# Fitting a minibinder to a Bacteroidota metallophosphoesterase

An exposed β-strand poses two chemical problems. Its backbone needs hydrogen-bond partners at the right spacing, while the nonpolar side chains around it need cover. The site on this Bacteroidota metallophosphoesterase, whose sequence may represent just one domain, combines such strands with helices and loops bearing both greasy and charged groups.

Target sequence: MILQYCSDLHLEFPQNEAYIKATPIKPIGDILILAGDVTLFTRIDKQKDFFDYISDHFEATYWIPGNHEYYQSDISNRSGSFEEKIRSNVSLINNVVKKIGAHQLLFSTLWSSISLLNGWRIERGLNDFYQISYDGKRFQILDYNDFHANSLTFLRSLWKQIHRAKK

Starting binder: DEVIDFIERVAALDPLDPDADPASLPVSPEFRRRHKITSGRRDRRTGYIRGELRLSDDPRRSAVIDLPLVHQQRVLIIEEDLN

Structure prediction before any mutation:
């Protein structure tokens, strides 16, 4: 089994969308992994041709969101462990285990921790804190660090689940 | 558990340090034999990360795929054989 992965396509920019249409992702692998910063959640319907293409050319596609996917939306709507179908064989996922052939794959966006000592500088310099909402409020440093802690909790739990299943 | 310890050390890497690389973290020889650590690299022409990995059929081996994103995040993919 060959995993093919890519990230940072940023298809919300017209130049990037045009590039991908002219030079489509070659189907080298069996499974495609879209590893964050692919397009905004608010623009999924505008990327029909892209999702149709990858649905037609890969056995399955797993899309794991990065921070950029949440821009202009509320991160509480898609947090924790979730799976959402975009096509019959294209799934938006995070913090889950998938069985694929003889393999188990754990997928997780690992949010970094931000030091509170330097937090004001980072908060002013990152668009995440201007572009993402959380429960109707502006996304803040403490929320970011909560997501870091939650990512570790999910990774520990899912790893123990995978390791126990092999026994 | 050394895998959990490794995940925690990856999460503690300074996201602003260009030399912070999960593949450079100290691990036991047994961990290094069992876990293939792969990091994604940017394509200079397009600016996005891409690559491929053939998963091992050896149930004693696993893969850790680290895909560093802009803005202090990474996607981790951890593969284990079911057997």
């Amino acid at each position: 089994m060959i995993l093919q992965y890519c990230s940072d396509l940023h298809l919300e920019f017209p130049q990037n969308e045009a590039y991908i249409k002219a030079t489509p992702i070659k189907p080298i692998g069996d499974i495609l992994i879209l590893a964050g910063d692919v397009t905004l959640f608010t623009r999924i319907d505008k990327q029909k041709d892209f999702f149709d293409y990858i649905s037609d050319h890969f056995e399955a596609t797993y899309w794991i969101p990065g921070n950029h996917e949440y821009y202009q939306s509320d991160i509480s709507n898609r947090s924790g462990s979730f799976e959402e179908k975009i096509r019959s064989n294209v799934s938006l996922i995070n913090n889950v285990v998938k069985k694929i052939g003889a393999h188990q794959l754990l997928f997780s966006t690992l949010w970094s921790s931000i030091s509170l000592l330097n937090g004001w500088r980072i908060e002013r310099g990152l668009n995440d804190f201007y572009q993402i909402s959380y429960d109707g409020k502006r996304f803040q440093i403490l929320d970011y660090n909560d997501f870091h802690a939650n990512s570790l909790t999910f990774l520990r739990s899912l790893w123990k689940q995978i390791h126990r299943a092999k026994k | 558990d050394e895998v959990i310890d490794f995940i925690e050390r990856v999460a503690a890497l300074d996201p602003l340090d260009p030399d912070a690389d999960p593949a450079s973290l100290p691990v036991s020889p047994e961990f290094r034999r069992r876990h293939k650590i792969t990091s994604g690299r940017r394509d200079r022409r397009t600016g996005y990360i891409r690559g491929e990995l053939r998963l091992s059929d050896d149930p004693r081996r696993s893969a850790v795929i680290d895909l560093p994103l802009v803005h202090q995040q990474r996607v981790l993919i951890i593969e284990e054989d079911l057997n």

All structures here were computed, and each outcome reflects how a prediction model scored the interface, with nothing measured. A script chose the substitutions, and each trial was compared with its parent, the best design up to that point.

## Trial 1: I49->L and N83->H

Binder I49, in strand 2, paired its backbone with target S7, while the terminal N83 grazed target K166. Predicted binding was weaker. Neither new residue held a contact, and the repositioned binder also lost the pairing of its G51 with target Y5. Leucine favors strands less than isoleucine does, which may have contributed.

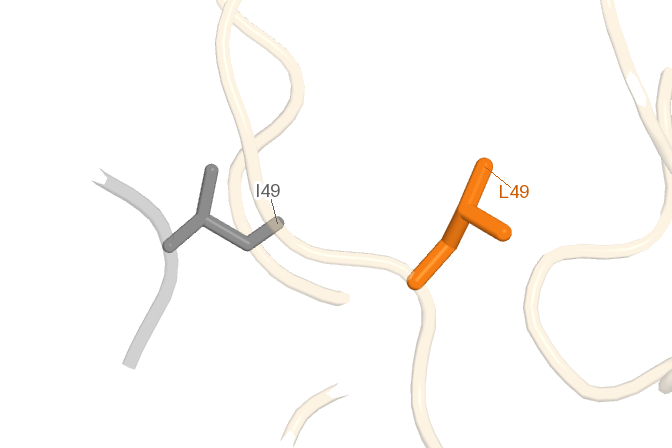
I49->L, with the parent laid onto the new pose, the old side chain gray and the new one orange; target residues, blue elsewhere, are too distant to appear. Dashes in these pictures mark polar contacts in a single prediction; the description keeps to bonds found in a majority of the models.

## Trial 2: G51->R and L82->I

Binder G51 made that backbone bond to target Y5, and L82, in the tail, lay against target K99 and A102 through Q104. The variant was inferior by the score. R51 kept the pairing and added contact with Y5, while I82 lost K99. Small gains and losses elsewhere left no clear explanation.

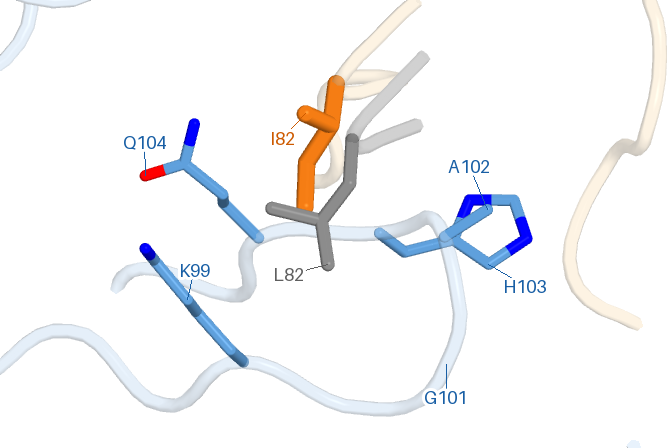
L82->I beside target K99, A102, H103 and Q104.

## Trial 3: I4->F and D66->S

In the binder's first helix, I4 rested against target R156 and W159; D66, in strand 3, had no consistent partner. The modelled interaction got much stronger, and this variant became the parent.

F4 also reached target L155. The binder rearranged so that S66 paired with target L106 and S108, taking over from strand 4, and binder D14 formed a salt bridge with target R121. An aromatic ring plausibly suits the helical patch, and removing a charge may have let strand 3 settle beside target F107. Neither substitution was tested alone.

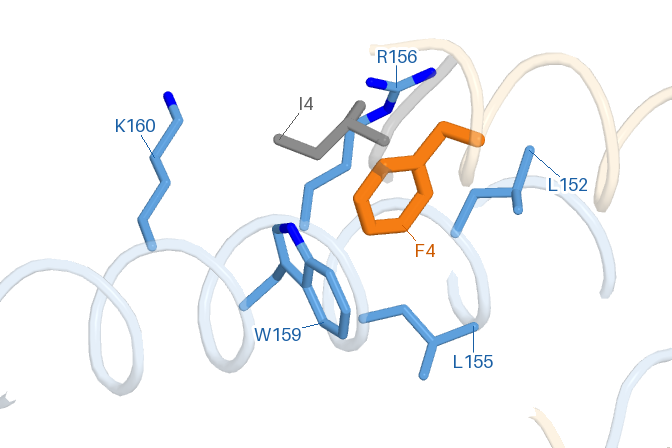
I4->F among target L152, L155, R156 and W159.

## Trial 4: G40->Q and I65->M

The binder's loop residue G40 brushed target Y5, while I65 in strand 3 covered target L106 and W159. Together the substitutions were predicted to be highly damaging. Both new side chains met Y5, but binder S62 and V64 lost their backbone bonds to target Q104. The new contacts apparently could not repay the disrupted pairing.

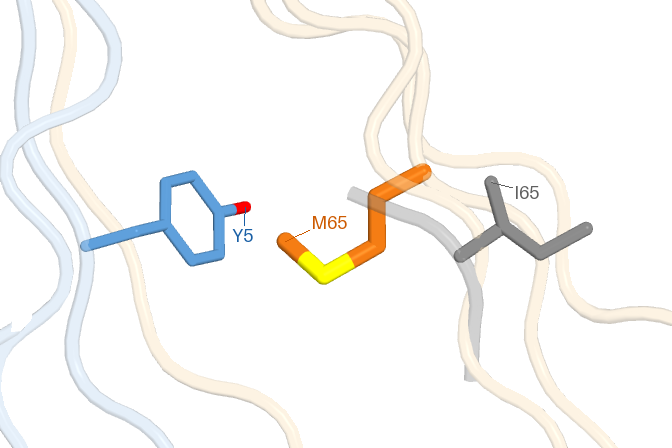
I65->M near target Y5, with the parent superimposed on the new pose.

## Trial 5: F4->Y and I49->A

Binder F4 touched target L155, R156 and W159, and I49 paired with target S7. Predicted binding fell sharply. A49 kept its backbone bond, but Y4 lost L155, and the shifted binder gave up its salt bridge to target R121. The hydroxyl may fit this patch poorly, though alanine could also have weakened strand 2.

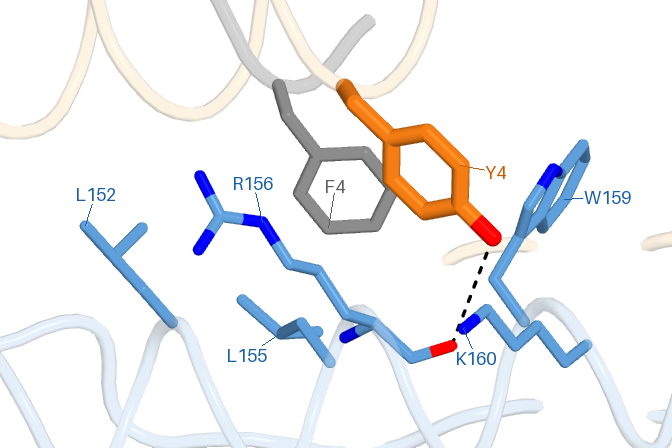
F4->Y beside target L155, R156 and W159.

## Trial 6: H71->E and E80->D

Binder H71, in a loop, hydrogen-bonded to target N67, D128 and Y144; E80, in strand 4, leaned on target W159. This pair proved far inferior by the score. E71 retained only a contact with target L126, D80 left W159, and strand 3 lost its bonds to target Q104. A carboxylate near D128 was probably unwelcome.

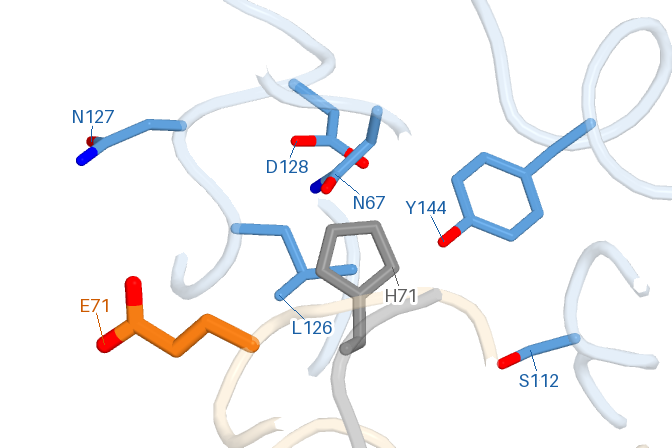
H71->E near target N67, L126, D128 and Y144.

## Trial 7: E8->I and G51->I

The binder's helical E8 touched target L152 and formed a salt bridge with R156, while G51 paired with target Y5. The modelled interaction became much weaker. In a different binding arrangement, I8 still met L152 without the salt bridge, and I51 had no stable contact. Losing either the charge pair or the backbone bond could have mattered.

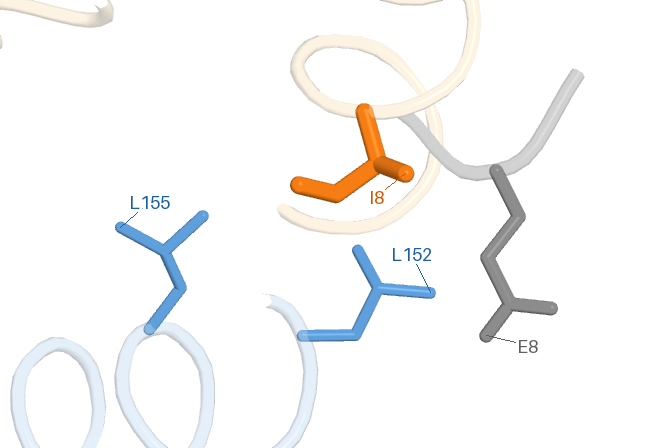
E8->I near target L152 and L155, with the parent overlaid on the new pose.

## Trial 8: R50->Q and V64->I

Binder R50, in strand 2, only skimmed target Y5 and C6. In strand 3, V64 paired with target Q104 and L106 and touched L105. The substitutions were predicted to be tolerated, with essentially no change, and the parent was kept. Both new residues preserved these contacts, probably because arginine contributed little and isoleucine retains valine's strand-friendly branching.

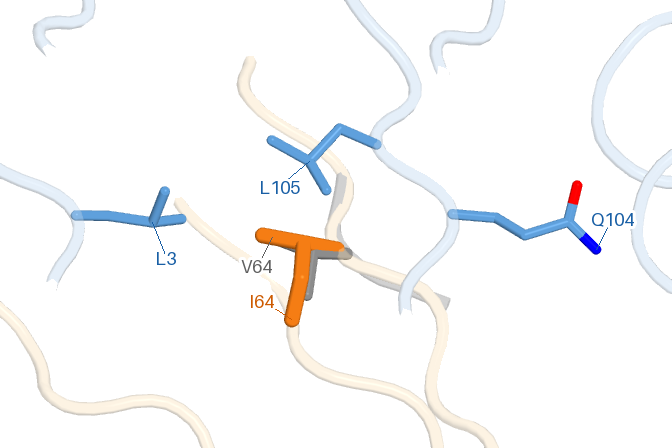
V64->I beside target L3, Q104 and L105.

## Trial 9: R50->F and I65->E

Binder R50 again offered only glancing contact, whereas I65 covered target L106 and W159. Predicted binding weakened. F50 remained peripheral, E65 found no partner, and strand 3 lost its pairing with target Q104. Since methionine accompanied the same loss, position 65 may need a side chain that is both branched and nonpolar.

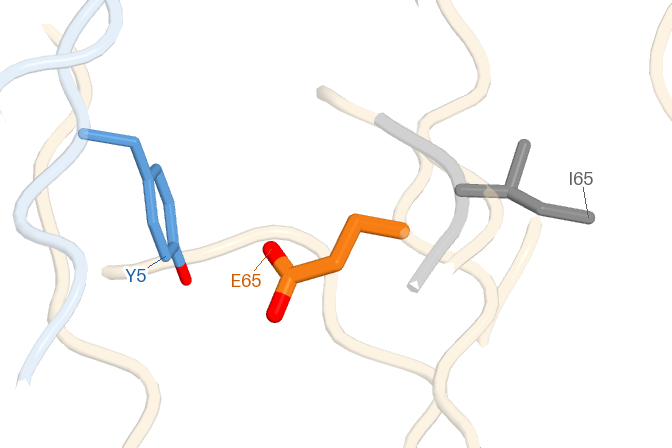
I65->E near target Y5, with the parent laid onto the new pose.

## Trial 10: F4->I and L16->D

Binder F4 sat on the target's L155 patch, and loop residue L16 nestled against target R121, I122, G125 and L126. The result was inferior by the score. The restored I4 missed L155, and D16 traded its nonpolar contacts for a salt bridge with target R124. Reduced hydrophobic cover at either position could explain the decline.

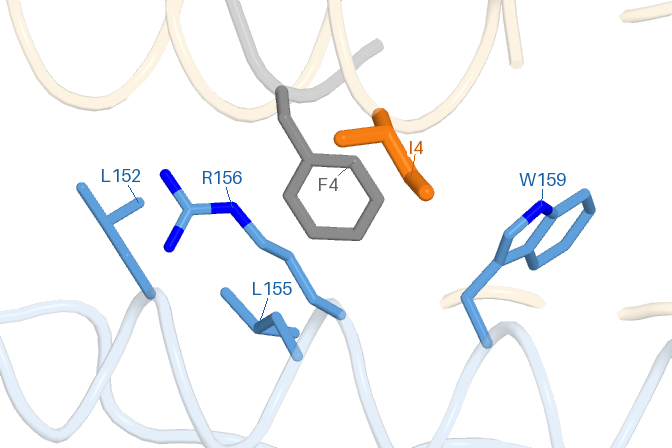
F4->I among target L152, L155, R156 and W159.

## Trial 11: P15->V and I78->V

The binder's loop residue P15 touched target I122 and L126; I78, in strand 4, had no lasting contact. The pair was predicted to be severely damaging. V15 merely grazed target S112, and the salt bridge to target R121 disappeared. V78 paired with target L106, as in the starting arrangement. Proline's rigidity may have helped hold the loop in place.

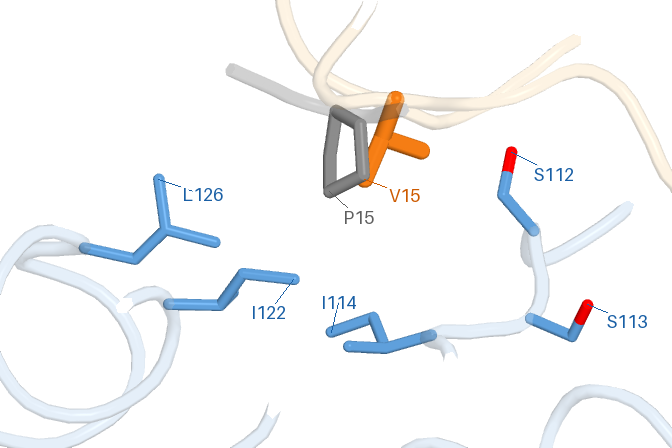
P15->V near target S112, I122 and L126.

## Trial 12: S56->T and R74->F

Binder S56, in a loop, made a hydrogen bond involving backbone with target H103, while R74 in strand 4 had no regular partner. Predicted binding was far weaker. The variant could not be placed reliably on the target, so contacts offer no explanation.

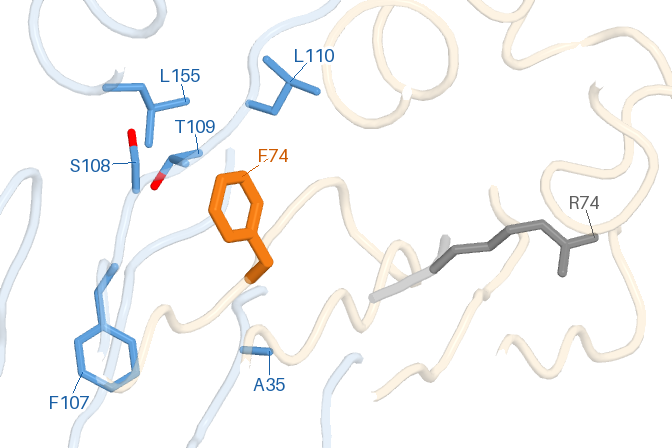
R74->F laid onto the parent's pose, near target F107, S108, T109 and L110.

## Trial 13: L53->I and P68->Y

Binder L53, in strand 2, paired with target L3. Loop residue P68 touched target A35, I64 and T109 and bonded to the L110 backbone. The modelled interaction weakened greatly. As the binder moved, I53 lost its pairing, and Y68 met target Y5 and A35 but gave up L110. Tyrosine may have been too large for proline's place.

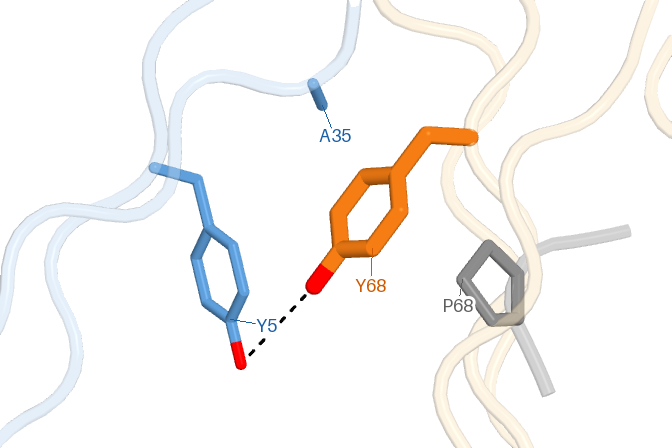
P68->Y near target Y5 and A35, with the parent superimposed on the new pose.

## Trial 14: L16->Y and V70->Y

Both positions lay in binder loops: L16 against the target's I122 patch, and V70 against target N67 and W111, with backbone bonds to L110 and S112. The variant was markedly inferior by the score. Y16 kept only target I122 and L126, Y70 disengaged, and the salt bridge to target R121 broke. The rings probably crowded these loops.

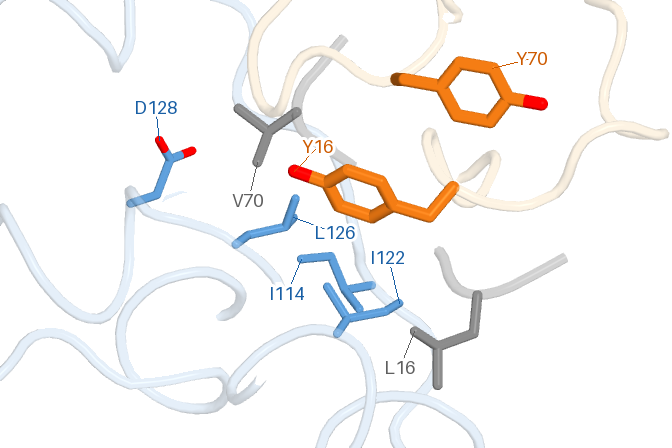
V70->Y and L16->Y near target I122, L126 and D128, with the parent overlaid on the new pose.

## Trial 15: R61->I and S62->A

In binder strand 3, R61 lightly touched target H103, and S62 paired with target Q104. The substitutions were predicted to be advantageous and were carried forward.

I61 settled against target L106, W159, I162 and H163, while A62 paired with both Q104 and L106. The strand slid along the target, and binder I65 moved to target L110 and L155. Filling a largely nonpolar patch with isoleucine is a plausible cause, although alanine's share was not separated.

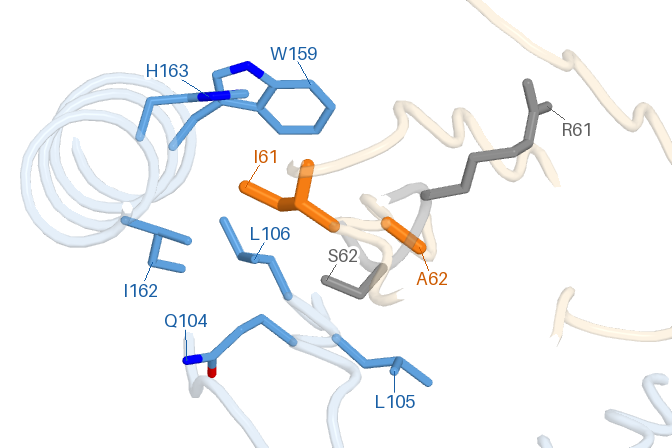
R61->I and S62->A near target Q104, L106, W159, I162 and H163, with the parent laid onto the new pose.

## The resulting design

The best design came from trial 15 and carried I4->F, R61->I, S62->A and D66->S. Its interface was confidently modelled, and its predicted binding was much stronger than at the start.

Final binder: DEVFDFIERVAALDPLDPDADPASLPVSPEFRRRHKITSGRRDRRTGYIRGELRLSDDPRIAAVISLPLVHQQRVLIIEEDLN

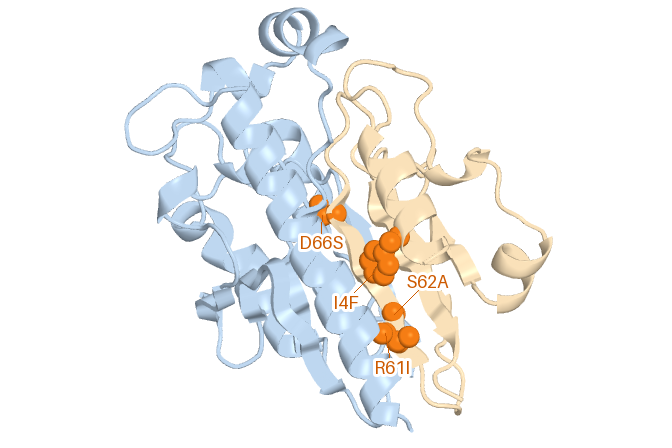
The final complex, with the target pale blue, the binder pale orange and the substituted side chains as orange spheres.

## What this target wants

The predictions favor backbone pairing along two target strands: binder I49, G51, L53 and L55 with the stretch from M1 to S7, and binder R60, A62, V64 and S66 with Q104 to L110. In binder strand 3, they favor branched nonpolar residues at 61, 64 and 65 and small uncharged ones at 62 and 66.

Around this framework, they favor phenylalanine at binder position 4 against target L155 and W159, P15 and L16 against target I122, and acidic residues at 8 and 14 facing target R156 and R121. Binder position 50 tolerated glutamine.

Because substitutions came in pairs, individual preferences remain inferences. The predictions argue against acids on the nonpolar patches or near target D128, tyrosines in the binder's close-fitting loops, and new side-chain contacts that come at the cost of strand pairing.